Biochemist: The target is a glutaredoxin from Sphingobacterium, and the binder is an antibody Fv, numbered sequentially along each chain.

Target: MARIIKFEKNDCVPCDQVSAYLDNKGISYERVNPFDEPELAVKFKVRTVPTVIVLNGEEIQHRIIGFKPQELEEAIAQ

Starting design: VH: EVQLQQSGPELVKPGASVKISCKASGYTFTGHHMNWVKQSHGKNLEWIGLINPGNGKTRYNQKFKGKATLTVDKSSRTAYMELLSLTSEDSAVYYCARLGKDSPEMDVWGAGTTVTVSS VL: DIQMTQTTSSLSASLGDRVTISCRASQDIEGYIHWYQQKPDGTVNLLIFYADELHSGVPSRFSGSGSGTDYSLTISNLEQEDIATYFCQQMLRTPWTFGGGTKLEIK

A model of the two together, with the target as the first chain:
């Protein structure tokens, strides 16, 4: 099962759009505020929110910056 | 208009504590982390720590652990910093500064609060 | 801790000049650097974030550049209101640290 991390913050419309998309698809993901976890944001080279990181083990399979439904669909494909 | 209004100057004795405030207006208070920065001798800037006003979570520069305590009051949109066991080395100007909405730069700063520790 | 060094503590230049302020990090900071202007009255303004991105409302005569450990702030066509002290800050790793500042004066 791929690990999905969504970097997000409050008062962020595109962050809400990504959550709505993932929630509608029934996808489990970790929510991380990059300013609560700045070392994690640097580890994954996250400079903006929303950013979705999809991992297989320790390898990044997808990096989706912003609300991009086509890229999200490809990242969660069974 | 986004503003951070800091409390006025403090003259305090060694060994005392002081609590200074930073009242936010013109934006959603819980949407931006709040930093505190020390400026010594009008020159050196040091990051003290930050607080997430949405959940109260803090991060501190190790140098200031035990010296500074960061809190927020969401209802008054005010961030606080308490400085403990004051010495002359704590005499400085202290700034609050919020983080940007989408990136970690300190995009709005308060005018600073001068703390003077004298015997 | 990552140390940030601004070797030049003060600069004098003439109106209209092009001025470059340098900042060196003790290790690669991957462009996680921001630039601030502190006016003589103590007012602090953000100028540049992520090494080269201009903050909203900042005049286009300000620009940033660099990579790795070496970064610069450039002010083209220097104006009277540019009298200030300029600070770099790294935000790659906590504690987030500032350079010592470069005071800019107009001849």
């Amino acid at each position: 099962m791929a690990r999905i991390i969504k970097f997000e913050k409050n008062d962020c419309v595109p962050c809400d759009q990504v959550s709505a998309y993932l929630d509608n698809k029934g996808i489990s993901y970790e929510r991380v505020n990059p300013f609560d976890e700045p070392e994690l944001a640097v580890k994954f080279k996250v400079r903006t929110v929303p950013t979705v990181i999809v991992l297989n083990g320790e390898e990044i399979q997808h990096r989706i910056i912003g609300f991009k439904p086509q890229e999200l669909e490809e990242a969660i494909a069974q | 208009e986004v503003q951070l209004q800091q409390s006025g100057p403090e003259l305090v004795k060694p060994g005392a504590s002081v609590k200074i405030s930073c009242k936010a207006s013109g934006y959603t208070f819980t949407g931006h982390h709040m930093n505190w920065v020390k400026q010594s001798h009008g020159k050196n800037l040091e990051w003290i720590g930050l607080i997430n006003p949405g959940n109260g979570k803090t991060r501190y520069n190790q140098k200031f652990k035990g010296k500074a305590t960061l809190t927020v009051d969401k209802s008054s949109r005010t961030a606080y910093m308490e400085l403990l066991s004051l010495t002359s080395e704590d005499s400085a100007v202290y700034y609050c500064a919020r983080l940007g909405k989408d990136s970690p730069e300190m995009d709005v700063w308060g005018a600073g609060t001068t703390v003077t520790v004298s015997s | 801790d990552i140390q940030m060094t601004q070797t030049t503590s003060s600069l004098s230049a003439s109106l209209g000049d092009r001025v470059t302020i340098s900042c060196r990090a003790s290790q690669d900071i991957e462009g996680y650097i921001h630039w601030y202007q502190q006016k003589p009255d103590g007012t602090v303004n953000l100028l540049i974030f992520y090494a080269d991105e201009l903050h909203s409302g900042v005049p286009s005569r300000f620009s940033g550049s660099g990579s790795g450990t070496d970064y610069s702030l450039t002010i083209s066509n220097l104006e009277q209101e540019d009298i200030a002290t300029y600070f770099c800050q790294q935000m790659l790793r906590t504690p987030w640290t500032f350079g010592g500042g470069t005071k800019l004066e107009i001849k």

How does the antibody sit?

Structural biologist: Every structure and outcome here is computed, and none is measured. Heavy-chain His33, Leu99 and Pro104 gather around target Phe35, while heavy-chain His33 and Asn52 hydrogen-bond to target Asp36. Heavy-chain Lys57 and Arg59 form salt bridges with target Glu37 and Glu39, respectively. The light chain covers target Pro38, Val42, Lys45 and Arg47.

Biochemist: Light-chain Tyr50 rests against target Arg47. Is Y50R predicted to make the association less stable?

Structural biologist: Yes, it becomes less stable in the model, and no reliable pose emerges. An arginine would probably repel target Arg47, whereas an aromatic ring suits that positive side chain.

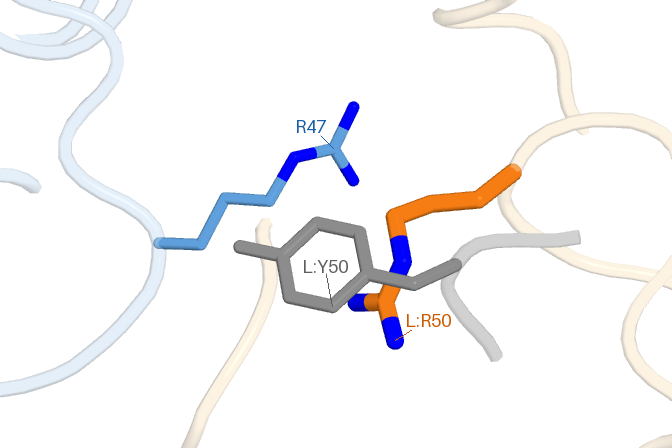
Light-chain Y50R beside target Arg47, with the old side chain gray, the new one orange and target residues blue. Throughout, dashed lines are the polar contacts of just the one model drawn; the discussion ignores those that don't recur across predictions.

Biochemist: Heavy-chain Leu50 grazes target Phe35, and heavy-chain Asp102 brushes target Lys9, Phe35, Arg47 and Thr48. Is L50I/D102N expected to weaken the interaction?

Structural biologist: No, the predicted interaction tightens, and this mutant becomes the running best. Both positions still touch lightly, with Asn102 also reaching target Val49. Heavy-chain Thr28 now meets target Asp11, and the heavy-chain Thr30 backbone bonds to target Asn10, although the heavy-chain Lys101 backbone releases target Lys9. The loops may settle better, but neither mutation can take the credit alone.

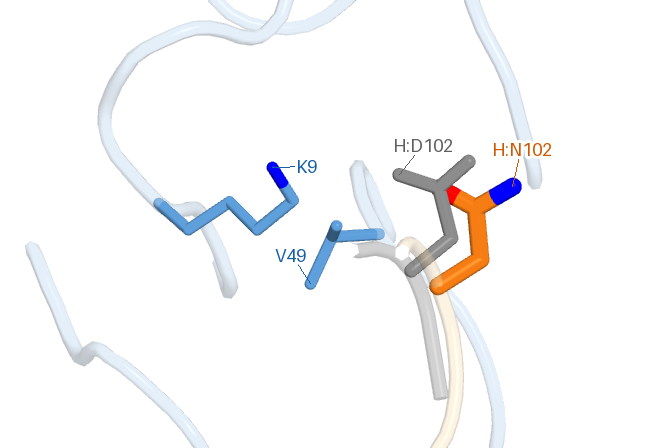
Heavy-chain D102N with target Lys9 and Val49.

Biochemist: Heavy-chain Lys57 lies against target Asp36, and light-chain Tyr32 against target Val42. Is the binder improved by K57V/Y32H?

Structural biologist: It appears not; predicted binding worsens sharply, and the model cannot place the antibody with confidence. Losing a positive charge near an acidic patch could hurt, as could a smaller, more polar ring beside valine.

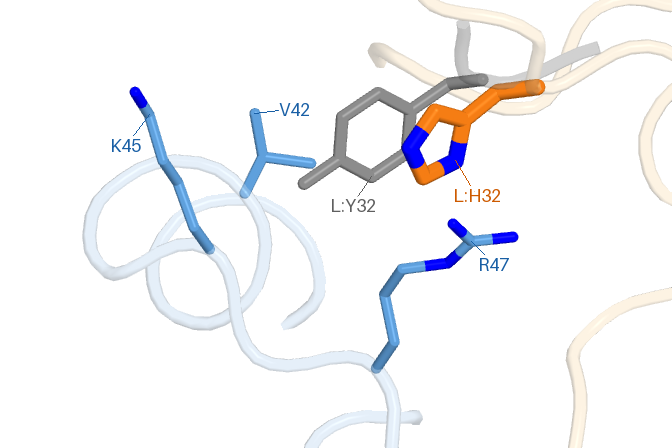
Light-chain Y32H near target Val42, Lys45 and Arg47.

Biochemist: Heavy-chain Asn102 skims target Lys9, Phe35 and the Arg47 to Val49 loop, while light-chain Tyr32 contacts target Val42. How does N102I/Y32F look for binding?

Structural biologist: Poor; computed binding deteriorates greatly, leaving no dependable pose. Branched isoleucine may fit the loop badly, or the tyrosine hydroxyl may matter, but the two effects cannot be separated.

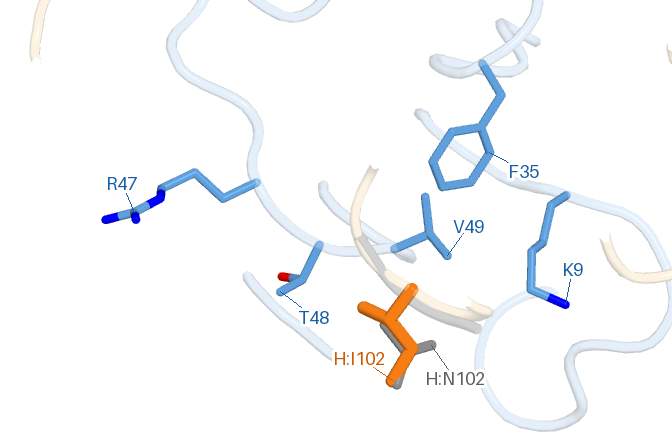
Heavy-chain N102I among target Lys9, Phe35, Arg47, Thr48 and Val49.

Biochemist: Characterise the effect of light-chain Y32W alone, again replacing the tyrosine on target Val42.

Structural biologist: Favourable: predicted binding improves, making this the running best. Tryptophan keeps target Val42 and extends to Val46 and Arg47, while the heavy-chain Asn102 backbone gains a hydrogen bond to target Thr48. The broader ring plausibly covers more of this partly hydrophobic surface.

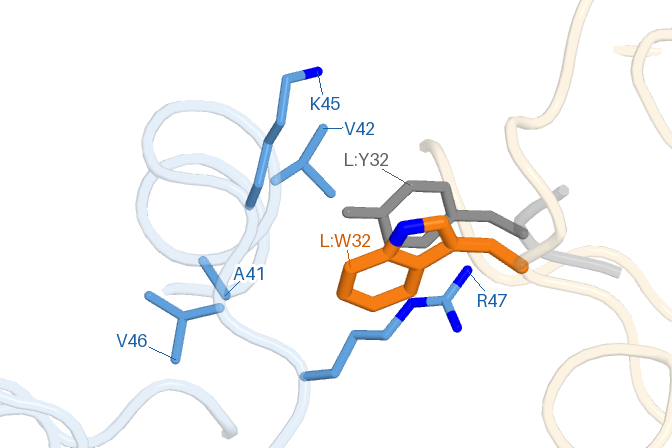
Light-chain Y32W with target Ala41, Val42, Lys45, Val46 and Arg47.

Biochemist: Heavy-chain Arg59 lies on target Pro38 and forms a salt bridge with Glu39. Does the R59Y mutant hold on more tightly?

Structural biologist: Seemingly not; its modelled grip loosens greatly. Tyrosine still covers target Pro38 and hydrogen-bonds to Glu39, but heavy-chain Thr30 loses its bond to target Asn10. A neutral hydrogen bond is probably a poor substitute for the charge pair, even with some added light-chain packing.

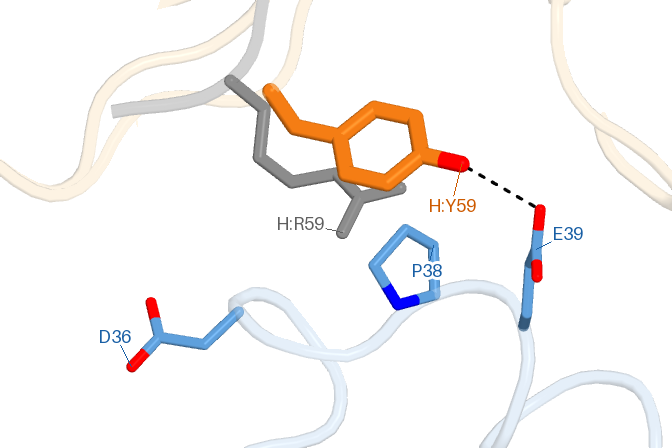
Heavy-chain R59Y beside target Asp36, Pro38 and Glu39.

Biochemist: Does heavy-chain R59Q, replacing that same partner of target Pro38 and Glu39, make the association less stable?

Structural biologist: Yes, it is predicted to be less stable. Glutamine only brushes target Asp36 and Pro38, and the salt bridge is gone. Both replacements suggest that this position needs arginine's reach and charge.

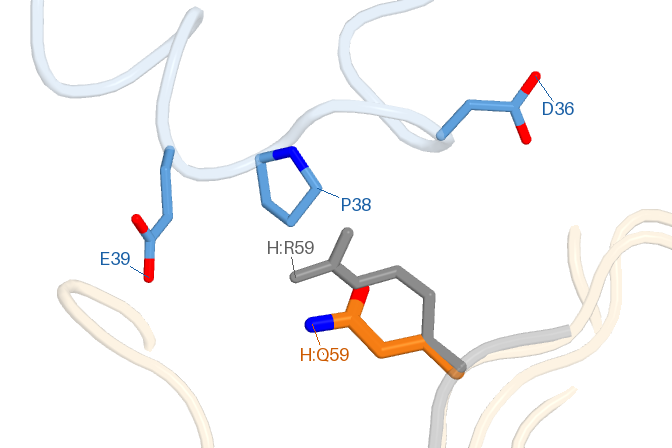
Heavy-chain R59Q with target Asp36, Pro38 and Glu39.

Biochemist: Light-chain Leu92 leans on target Val42. Does L92A weaken the interaction?

Structural biologist: No, the computed interaction is essentially unaffected. Alanine hardly reaches target Val42, so leucine's contact seems to contribute little. The running best keeps leucine.

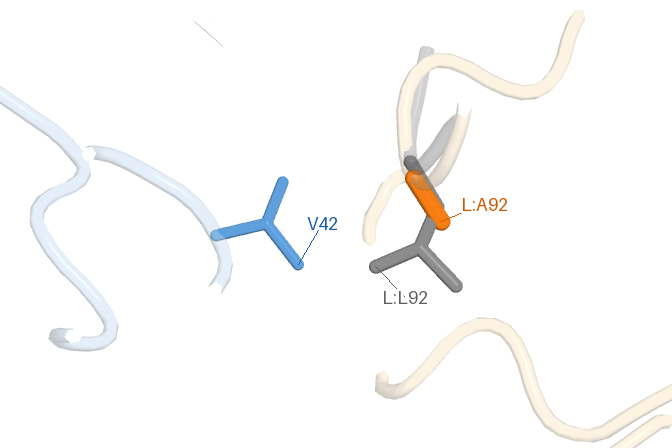
Light-chain L92A opposite target Val42.

Biochemist: Heavy-chain His33 packs against target Phe35 and hydrogen-bonds to Asp36, while light-chain Leu92 touches target Val42. Is the binder improved by H33K/L92I?

Structural biologist: It appears not; predicted binding is far worse, with no trustworthy pose. Since position 92 tolerates alanine, I suspect the loss of histidine, whose ring combines packing with hydrogen bonding. Isoleucine could still share the blame.

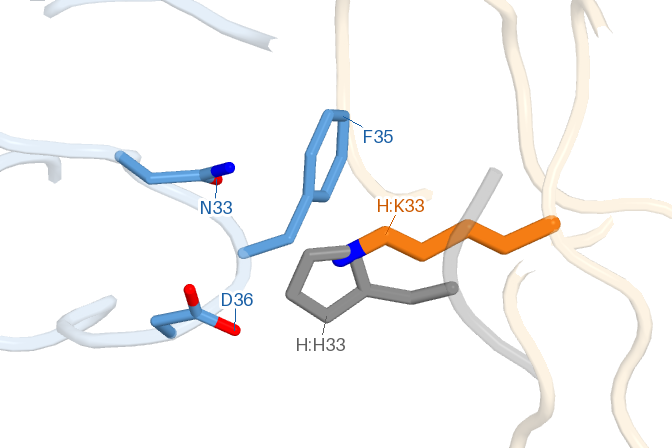
Heavy-chain H33K near target Asn33, Phe35 and Asp36.

Biochemist: Heavy-chain Gly31 bonds to target Lys9 through its backbone. How does G31N look for binding?

Structural biologist: Poor; predicted binding deteriorates. Asparagine keeps that bond and adds hydrogen bonds to target Asn10 and Asp11. However, heavy-chain Thr28 leaves target Asp11, and heavy-chain Asn102 loses its bond to target Thr48. A side chain here may displace its neighbours, costing more than it gains.

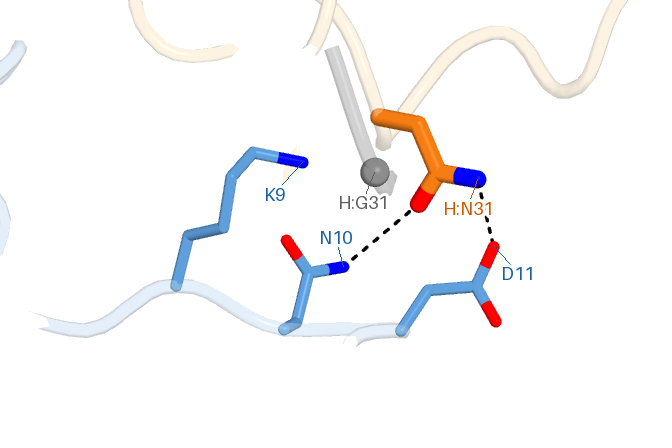
Heavy-chain G31N with target Lys9, Asn10 and Asp11.

Biochemist: The heavy-chain Asn102 backbone bonds to target Thr48 and Val49, and the light-chain Glu30 backbone to target Arg47. Characterise the effect of N102L/E30L.

Structural biologist: Unfavourable: modelled binding suffers. Those backbone bonds all survive, and Leu102 adds packing against target Val49, so the contacts don't explain the decline. Removing a negative charge near target Lys45 and Arg47 is one possible cause.

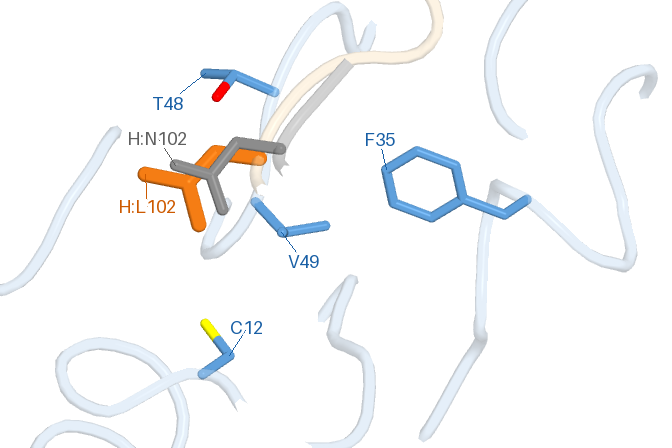
Heavy-chain N102L among target Cys12, Phe35, Thr48 and Val49.

Biochemist: Back to light-chain Leu92, on target Val42. Does the L92Y mutant hold on more tightly?

Structural biologist: Seemingly yes; predicted binding improves, and it becomes the running best. Tyrosine contacts the same valine, so no new partner accounts for the gain. Perhaps a broad ring covers that spot in a way neither leucine nor alanine can.

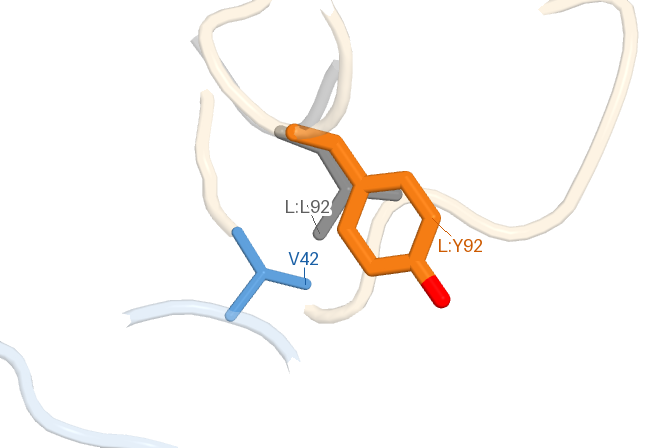
Light-chain L92Y against target Val42.

Biochemist: Heavy-chain Pro104 sits against target Phe35. Does P104G make the association less stable?

Structural biologist: No, computed stability is about the same, and proline stays. Glycine merely grazes target Phe35 and Arg47. New packing of heavy-chain Asn52 on target Asp36, and of light-chain Trp32 on target Lys45, may compensate.

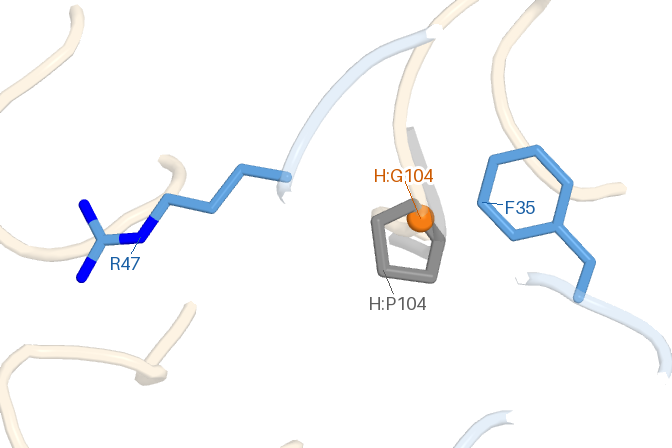
Heavy-chain P104G near target Phe35 and Arg47.

Biochemist: Heavy-chain Lys101 lightly touches target Lys9, Asp11 and Phe35, and the light-chain Glu30 backbone bonds to target Arg47. Does K101F/E30L weaken the interaction?

Structural biologist: Yes, it weakens the predicted interaction. Phenylalanine packs against target Lys9, Asp11 and Cys12, but heavy-chain Thr28 loses target Asp11. Leu30 keeps the backbone bond. The ring may suit this polar patch poorly, though E30L now appears in two weaker mutants and could be responsible.

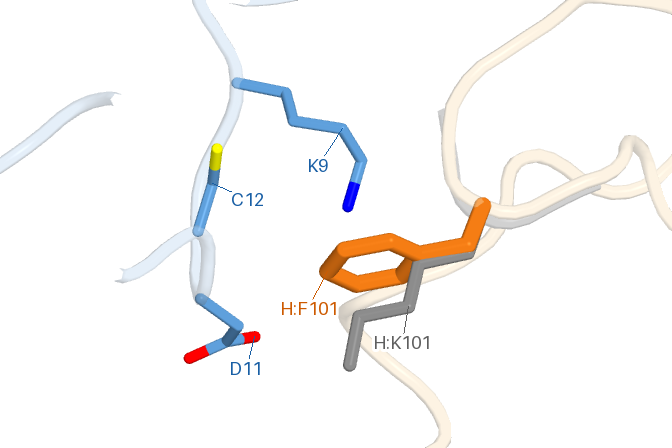
Heavy-chain K101F with target Lys9, Asp11 and Cys12.

Biochemist: Heavy-chain Gly54 has no consistent contact with the target. Is the binder improved by G54D?

Structural biologist: It appears so in the prediction, and this is the new running best. Aspartate rests against target Asn10. A short polar side chain presumably fills unused space beside a polar partner.

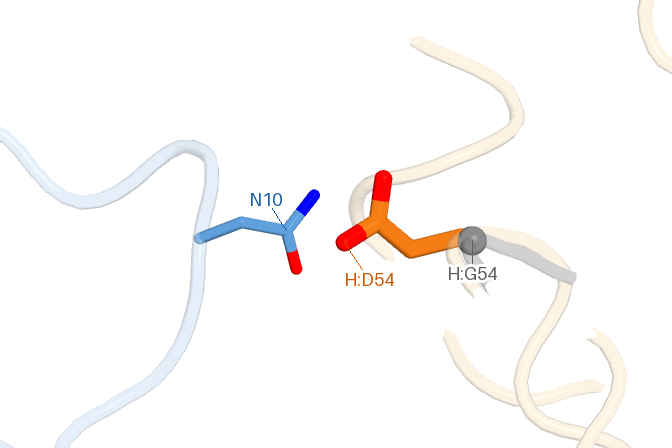
Heavy-chain G54D beside target Asn10.

Biochemist: In this design heavy-chain Lys101 packs against target Asp11, and its backbone bonds to target Lys9. How does K101E look for binding?

Structural biologist: Unremarkable, with predicted binding unchanged, so lysine stays. Glutamate only skims those residues. Heavy-chain Thr28 gains a hydrogen bond to target Asp11, while heavy-chain Asn102 loses packing on target Val49. With target charges of both signs nearby, perhaps neither lysine nor glutamate has an advantage.

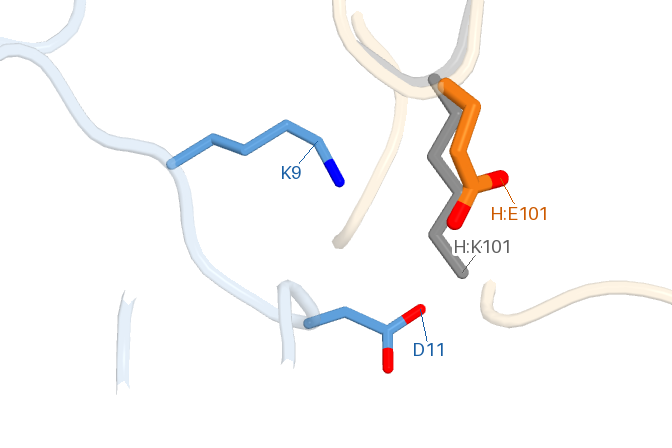
Heavy-chain K101E near target Lys9 and Asp11.

Biochemist: Light-chain Trp32 now spans target Ala41, Val42, Val46 and Arg47. Characterise the effect of W32F.

Structural biologist: Unfavourable: computed binding suffers. Phenylalanine retains target Val42 and Arg47 but loses Ala41 and Val46. That supports the idea that ring size matters here.

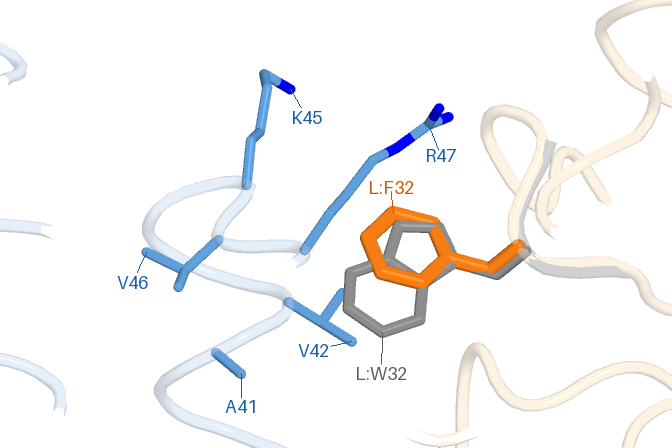
Light-chain W32F with target Ala41, Val42, Lys45, Val46 and Arg47.

Biochemist: Heavy-chain Gly31 still makes its backbone bond to target Lys9. Does the G31F mutant hold on more tightly?

Structural biologist: Seemingly not; its predicted grip loosens. Phenylalanine packs against target Asn10 and Asp11, but the bond to Lys9 disappears. Heavy-chain Thr28 also loses target Asp11, and heavy-chain Asn102 loses its packing and backbone bond with target Val49. As with asparagine, added bulk seems to disturb the neighbouring contacts.

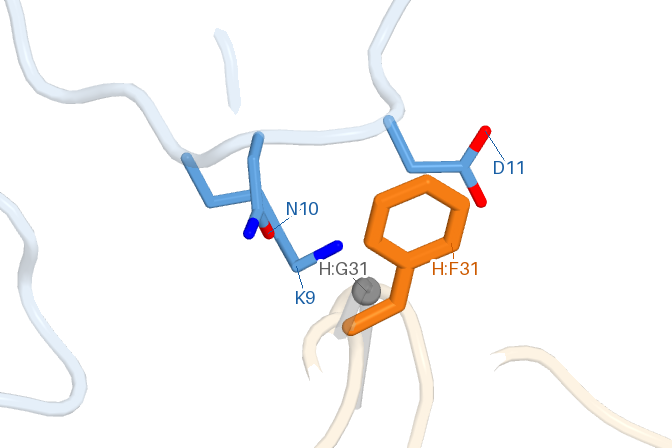
Heavy-chain G31F beside target Lys9, Asn10 and Asp11.

Biochemist: Which design is best overall?

Structural biologist: The one carrying heavy-chain L50I/G54D/D102N and light-chain Y32W/L92Y. Its predicted binding is far better than the starting design's, and its interface is modelled with confidence.

Final design: VH: EVQLQQSGPELVKPGASVKISCKASGYTFTGHHMNWVKQSHGKNLEWIGIINPDNGKTRYNQKFKGKATLTVDKSSRTAYMELLSLTSEDSAVYYCARLGKNSPEMDVWGAGTTVTVSS VL: DIQMTQTTSSLSASLGDRVTISCRASQDIEGWIHWYQQKPDGTVNLLIFYADELHSGVPSRFSGSGSGTDYSLTISNLEQEDIATYFCQQMYRTPWTFGGGTKLEIK

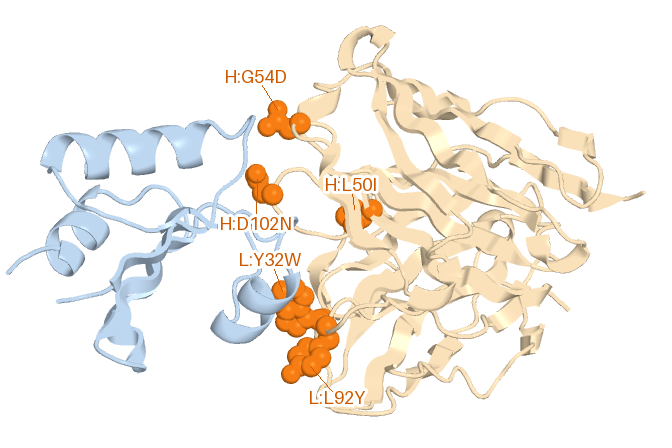
The whole final complex, with the target pale blue, the binder pale orange and side chains that differ from the start as orange spheres.

Biochemist: So what does this target want from a binder?

Structural biologist: The predictions favour aromatic rings on the light chain: a large tryptophan at 32 across target Ala41, Val42, Val46 and Arg47, tyrosine at 92 on target Val42, and tyrosine at 50 against target Arg47.

On the heavy chain, they favour Arg59 paired with target Glu39, glycine at 31 beside target Lys9, and aspartate at 54 against target Asn10. Heavy-chain His33 at target Phe35 and Asp36, heavy-chain Lys57 at Asp36, heavy-chain Asn102 along target Thr48 and Val49, and light-chain Glu30 near target Lys45 also look worth keeping, though the evidence comes from paired mutations. Heavy-chain positions 101 and 104 allow some latitude.

The predictions argue against arginine at light-chain 50, smaller rings at light-chain 32, neutral replacements at heavy-chain 59 and added bulk at heavy-chain 31. They favour new contacts that leave the neighbouring ones in place.